Engineer: The target is a DUF3006 domain-containing protein: MEIKVGQYYALESTEEGSTEVNIIKILPNKPNMLDVFVCTETLYIKDGQVCDLYTNDWVKDSIQREATESEIQLFKNTREKMSDLKSYGELVSSE

The starting antibody Fv is: VH: EVQLVQSGAEVKKPGSSVKVSCKASGGTFIYSVISWVRQAPGQGLEWMGGIFLYFGRINYAQKFQGRVTITADESTSTAYMELSSLRSEDTAVYYCARIELTDDGVQPASWGQGTLVTVSS VL: NFMLTQPHSVSESPGKTVTISCTRSSGKISYYYVYWYQQRPGSAPTTVIYRNDKRPSGVPDRFSGSIDSSSNSASLTISGLKTEDEADYYCQSLRIDYVYSVFGGGTKLTVL

This is the structural model for those sequences.
């Protein structure tokens, strides 16, 4: 599978009683980064619940599949929601 | 050429702790995943935990959570595994294993020679 | 967590072919790299297959690995069996973090 900057992919880890899903958006590599690694913005989901959205590097071969349209929409909605909360937090804490 | 050299055999009393070292040579240590795997007499391989130095990522098997501590020293290219509150059931050979990542991808695992830890009263 | 199930033992005659299975209990086996290890008595394990189907330098080409998505299993196949192949064989599957992993229970191969 060819990995492209700006595209969305998924990494899943399922164990008895628990499922973790990482929906990732590919970012440009850092200078001098080994090609085996990839820079991402990662949406972390545990047991269907969104837990975090953060920048994170992965081993490129950990990427399992393309993200679905619903997963991409969830990523974008979460990113927008967190941006709104940050703006609100800045207004409240200003001064 | 030996790539992983472990510390020597140990005899321990119940309730004590043991710390096993694993010195790596060759490749680039920071791009290594170092795993600790034990084997009790007549039993199979049991993963205890590991460290991926590039990410600073450490994980432990649930069975050993709270008793095992894995660390590494980049300056000496050495990984450590410490197991506390030892019991006779912890008598085993303890191995370190190394999977290095390179631009060619994930490499074959290399294994240390093993360290026998005997826990007896 | 997940489990990897291997047959406890297999046996076959010299010159024949044996296949050792490794079935993953949850999650898709095809999403994660599988390693296979050989362990002779009194020795540390050695890698015979990595990244599902790759042989390290020095491993004979009669050793091969494969993945079957429909049965959610990996297989180690040893053709042209030799008496020196008598050993314990373990599969290992990594998680996406490359740190957490699971070993199969091991398979004792007897060459008769």
């Amino acid at each position: 599978m060819e990995i492209k900057v700006g595209q969305y992919y998924a990494l899943e880890s399922t164990e008895e009683g628990s499922t973790e899903v990482n929906i990732i958006k590919i970012l440009p590599n850092k200078p001098n980064m080994l090609d085996v690694f990839v820079c991402t913005e990662t949406l972390y989901i545990k047991d269907g619940q969104v837990c975090d959205l953060y920048t994170n590097d992965w081993v490129k071969d950990s990427i399992q599949r393309e993200a679905t349209e619903s997963e991409i929409q969830l990523f974008k909605n979460t990113r927008e929601k967190m941006s709104d909360l940050k703006s609100y937090g800045e207004l409240v804490s200003s001064e | 050429e030996v790539q992983l050299v472990q510390s020597g055999a140990e005899v321990k009393k119940p309730g004590s702790s043991v710390k096993v070292s694993c010195k790596a040579s060759g490749g680039t240590f920071i791009y290594s995943v170092i795993s600790w795997v034990r084997q009790a007499p007549g039993q199979g391989l049991e993963w205890m935990g590991g460290i991926f130095l590039y990410f600073g990522r450490i994980n432990y098997a649930q069975k050993f959570q709270g008793r095992v501590t894995i660390t590494a020293d980049e300056s000496t290219s050495t990984a450590y595994m410490e197991l506390s509150s030892l019991r006779s059931e912890d008598t085993a050979v303890y191995y370190c294993a190394r999977i290095e990542l390179t631009d060619d991808g994930v490499q074959p695992a290399s294994w240390g020679q093993g360290t026998l830890v005997t826990v007896s009263s | 967590n997940f489990m990897l199930t291997q047959p406890h033992s297999v046996s076959e005659s010299p010159g024949k072919t044996v296949t050792i299975s490794c079935t993953r209990s949850s999650g898709k086996i095809s999403y994660y790299y599988v390693y296979w290890y050989q362990q002779r008595p009194g020795s540390a394990p050695t890698t015979v297959i990595y990244r599902n189907d790759k042989r390290p330098s020095g491993v004979p080409d009669r050793f091969s690995g494969s993945i079957d998505s429909s049965s959610n299993s990996a297989s180690l196949t040893i053709s042209g069996l030799k008496t020196e192949d008598e050993a314990d064989y373990y599969c290992q599957s990594l998680r996406i973090d490359y740190v957490y992993s699971v070993f199969g229970g091991g398979t004792k191969l007897t060459v008769l």

Analyst: All structures and binding outcomes here are computed predictions, not measurements.

Engineer: Numbering each chain sequentially, take F to K at VH position 55, Y to H at VL 31 and R to N at VL 95. Do these replacements affect binding at all?

Analyst: Yes, they strengthen predicted binding, and this candidate becomes the template for further changes. VH K55 trades aromatic packing for a hydrogen bond to target D57's backbone. VL H31 adds a hydrogen bond to target Q64, and VL N95 swaps a salt bridge with target E15 for a hydrogen bond to S13. The pose also shifts, so credit is hard to assign.

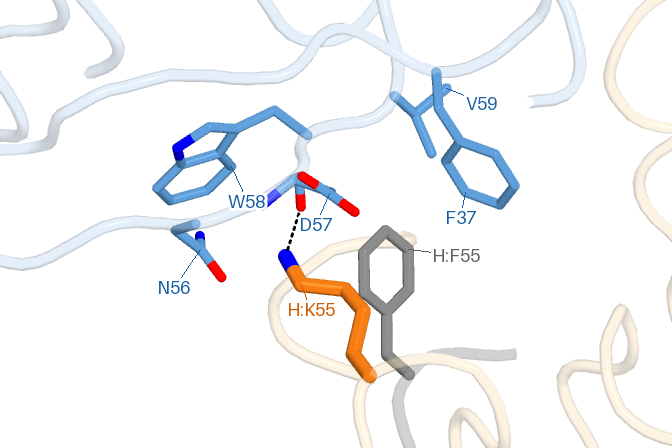
F to K at VH 55, old side chain gray and new orange, with target F37, D57 and W58 in blue. Here and below, any dashes link polar atoms that lie close in one sampled model; the text counts only contacts that most of the models share.

Engineer: Give a verdict on reverting K to F at VH position 55: tighter, looser or the same?

Analyst: About the same, as modelled, so the template keeps lysine. Phenylalanine gives up the backbone bond but again lies against target F37, D57 and W58. The earlier gain therefore probably owes more to the VL replacements.

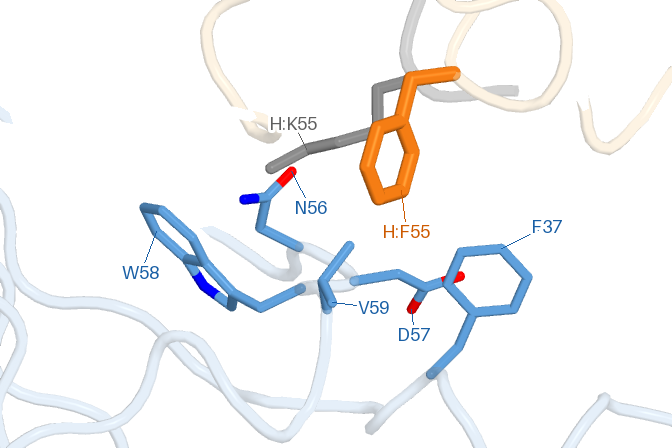
K to F at VH 55, with target F37, D57 and W58.

Engineer: Is binding impaired by Y to K at VL position 98?

Analyst: No, it's predicted to improve, and the template takes it. Tyrosine hydrogen-bonds to target E20 and N22 and touches W58, whereas lysine forms salt bridges with E15 and E20. A positive charge seems to suit this acidic patch.

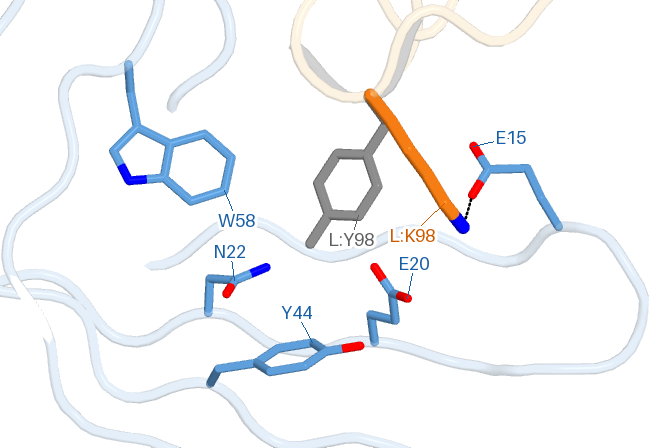
Y to K at VL 98, with target E15, E20, N22 and W58.

Engineer: Is it favourable to combine F to S at VH position 52, D to G at VH 103 and N to D at VL 95?

Analyst: No, the prediction is strongly unfavourable. VH S52 loses the ring's contact with target F37 and V59, and VH G103 loses the hydrogen bond to target D35's backbone. VL D95 puts negative charge beside target E15, formerly a hydrogen-bond partner. Any of these could contribute.

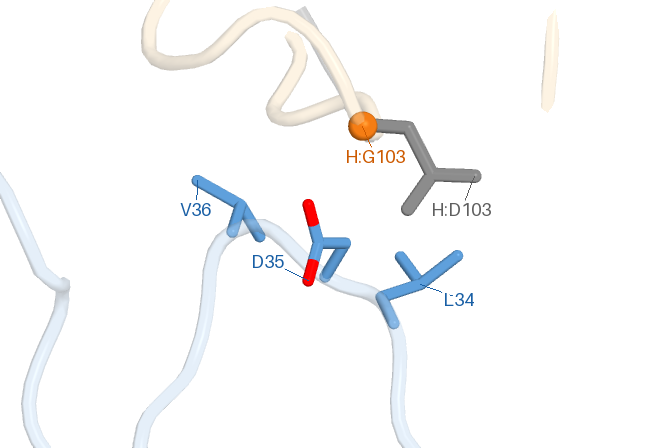
D to G at VH 103, with target L34, D35 and V36.

Engineer: Does G to Y at VL position 27 do anything?

Analyst: Yes, it weakens modelled binding. Tyrosine rests against target T14, which glycine only grazes, but VL K98 loses its salt bridge to target E15. That loss may outweigh the added contact.

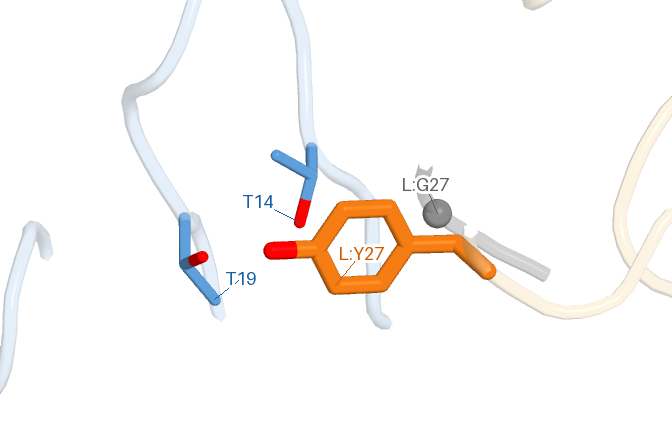
G to Y at VL 27, with target T14 and T19.

Engineer: Tighter, looser or the same with L to Q at VH position 101, Y to L at VL 32 and N to P at VL 95?

Analyst: Far looser in prediction, with no reliable placement on the target. The template's VH L101 covers target V36, F37 and V59, while VL Y32 and N95 hydrogen-bond to target E15. Disturbing both patches may be too much.

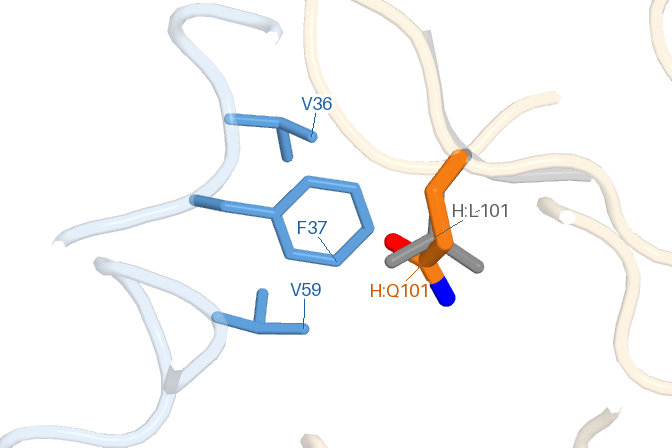
L to Q at VH 101, with target V36, F37 and V59.

Engineer: In VL, does binding suffer from S to R at position 26, H to G at 31 and D to Y at 97?

Analyst: Yes, it's predicted to suffer badly. VL R26 finds no lasting partner, and VL G31 loses hydrogen bonds to target E12 and Q64. VL Y97 bonds to target N56 instead of V59 and S62. Their effects can't be separated here.

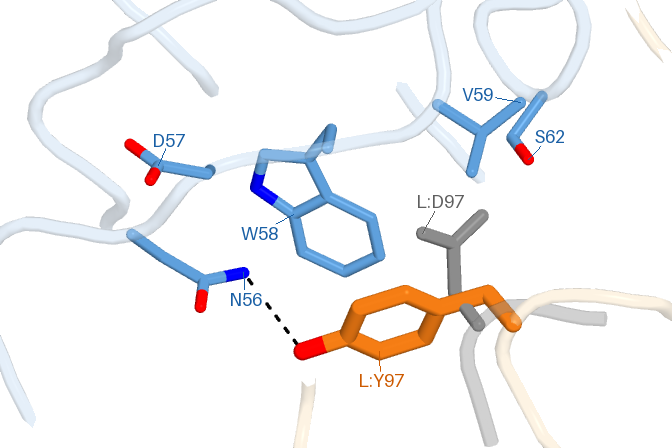
D to Y at VL 97, with target N56, W58, V59 and S62.

Engineer: Would D to L at VH position 103, Y to L at VL 33 and D to F at VL 97 be favourable?

Analyst: No, computed binding is far worse, and the candidate has no trustworthy pose to inspect. The new side chains can't make the old hydrogen bonds to target D35, V59 and S62, which may matter.

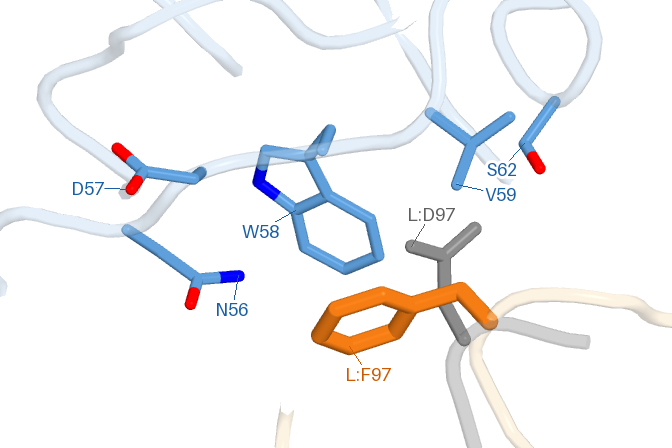
D to F at VL 97, with target W58, V59 and S62.

Engineer: Does binding change with K to H at VH position 55, R to Y at VL 51 and D to Y at VL 97?

Analyst: Yes, it's expected to weaken. VH H55 keeps the bond to target D57, but VL Y51 replaces a salt bridge to target D61 with a hydrogen bond and packing. VL Y97 touches target W58 without bonding to V59 or S62. The VL changes look the likelier causes.

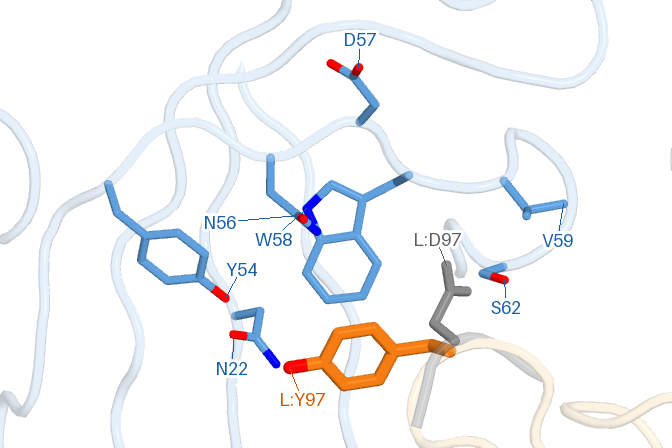
D to Y at VL 97, with target W58, V59 and S62.

Engineer: What's the verdict on L to Y at VH position 101, Y to E at VL 33 and D to G at VL 97?

Analyst: Much looser predicted binding, and no dependable bound arrangement. VH Y101 might crowd the hydrophobic patch, VL E33 might repel target D61, and VL G97 lacks a side chain for hydrogen bonding, but these are inferences.

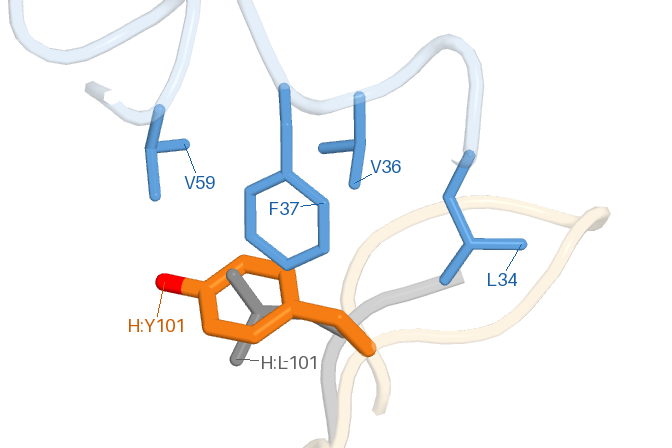
L to Y at VH 101, with target V36, F37 and V59.

Engineer: Is binding impaired by D to W at VL position 97 alone?

Analyst: Yes, severely in the model. Tryptophan touches target L11, S13, W58 and S62, but gives up aspartate's hydrogen bonds to S62 and the V59 backbone. Broader contact apparently can't make up for them.

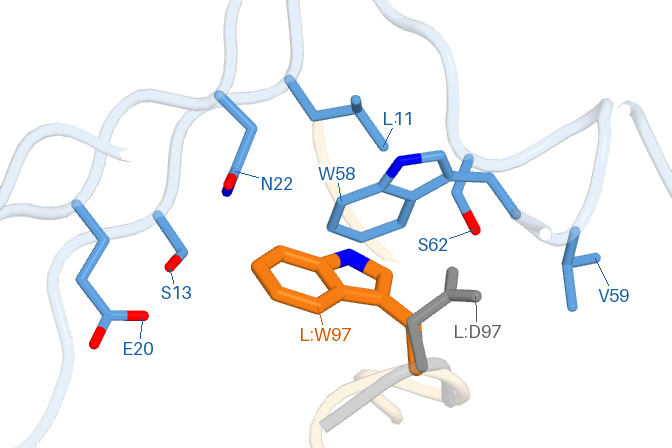
D to W at VL 97, with target L11, S13, W58, V59 and S62.

Engineer: Is T to L at VH position 102 a favourable change?

Analyst: It's roughly neutral in prediction, so the template stays. Threonine only brushes target L34 and V36, and leucine only brushes V36, suggesting a peripheral position.

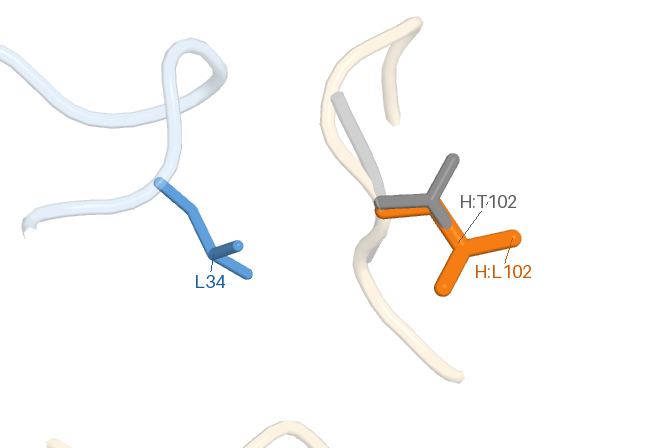
T to L at VH 102, with target L34.

Engineer: Does Y to E at VL position 100 make any difference?

Analyst: Yes, computed binding weakens. Tyrosine lies against target E15 and E16, while glutamate makes no stable contact, plausibly because like charges repel. A new salt bridge from VL R24 to target E15 doesn't appear to compensate.

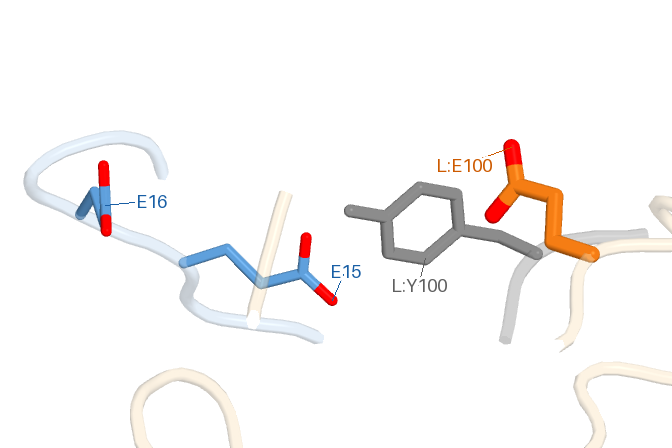
Y to E at VL 100, with target E15 and E16.

Engineer: Tighter, looser or the same for Y to L at VL position 33 alone?

Analyst: Tighter, as predicted, and this becomes the template. Leucine loses a hydrogen bond to target S62 but stays against D61. VH V106 now touches and hydrogen-bonds to target D61, and VL H31 gains a backbone bond to target Q64. The smaller side chain may let its neighbours settle closer. The earlier candidate containing it probably suffers from its other replacements.

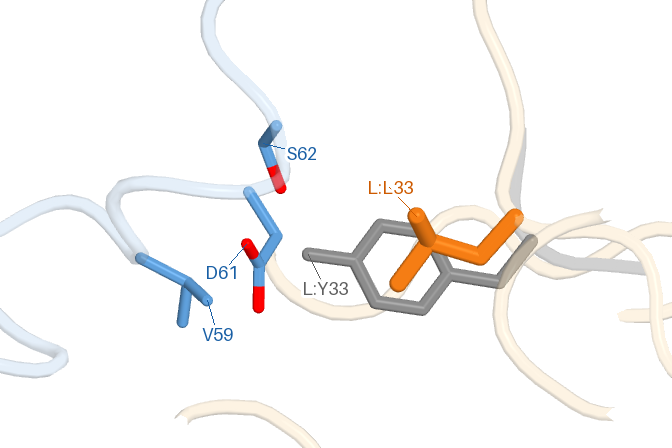
Y to L at VL 33, with target V59, D61 and S62.

Engineer: Does K to F at VL position 98 impair binding?

Analyst: Yes, predicted binding drops. Phenylalanine leans on target W58 but forfeits the salt bridges to E15 and E20. Like tyrosine, it trails lysine, which points to charge as the advantage.

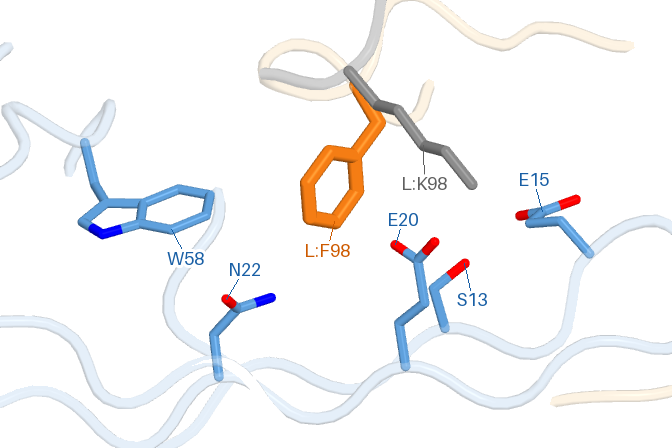
K to F at VL 98, with target E15, E20 and W58.

Engineer: Could you say whether L to K at VH position 101 is favourable?

Analyst: It's modelled as highly unfavourable. Lysine still reaches target V36 and F37 but loses V59, and placing a charge in this hydrophobic patch is probably costly.

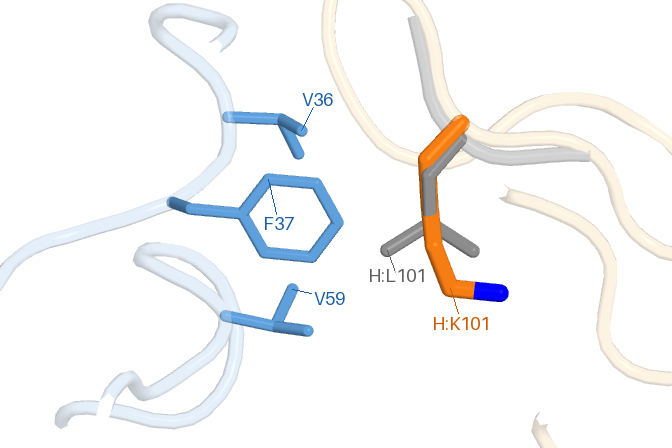
L to K at VH 101, with target V36, F37 and V59.

Engineer: Does D to Q at VL position 97 alter binding?

Analyst: Yes, it greatly weakens predicted binding. Glutamine keeps contact with target W58 and V59 and a hydrogen bond to S62, yet loses the V59 backbone bond. Tyrosine and tryptophan lose it too, so aspartate's short reach and charge seem important.

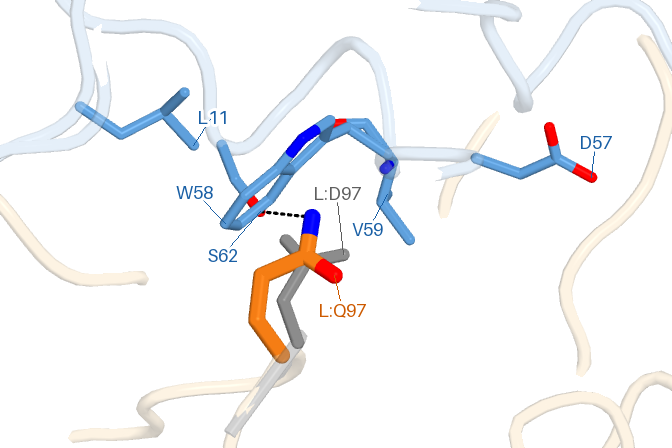
D to Q at VL 97, with target W58, V59 and S62.

Engineer: Which candidate is best overall?

Analyst: The template carrying VH K55 with VL H31, L33, N95 and K98, predicted to bind far better than the start: VH: EVQLVQSGAEVKKPGSSVKVSCKASGGTFIYSVISWVRQAPGQGLEWMGGIFLYKGRINYAQKFQGRVTITADESTSTAYMELSSLRSEDTAVYYCARIELTDDGVQPASWGQGTLVTVSS VL: NFMLTQPHSVSESPGKTVTISCTRSSGKISHYLVYWYQQRPGSAPTTVIYRNDKRPSGVPDRFSGSIDSSSNSASLTISGLKTEDEADYYCQSLNIDKVYSVFGGGTKLTVL

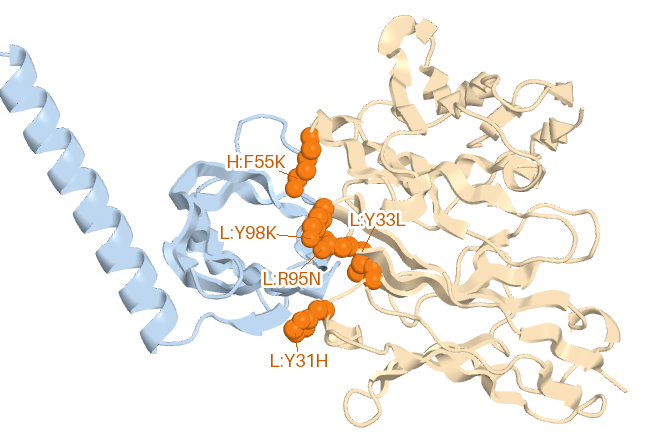
The final complex, target pale blue and binder pale orange, with side chains that differ from the start as orange spheres.

Engineer: What does this target want from a binder?

Analyst: The predictions favour hydrophobic side chains over target V36, F37 and V59, especially leucine at VH 101, with VH F52 alongside. They favour aspartate at VL 97 for bonding to target V59 and S62, lysine at VL 98 between target E15 and E20, and tyrosine over glutamate at VL 100. Beside target D61, leucine fares better than tyrosine at VL 33.

VL H31, Y32 and N95 and VH D103 supply hydrogen bonds, and VL R51 a salt bridge, though their individual worth is unresolved. VH 55 accepts lysine or phenylalanine, and VH 102 threonine or leucine. The predictions argue against a charge at VH 101, larger residues at VL 97, aromatics at VL 27 or 98, and acidic side chains facing target E15.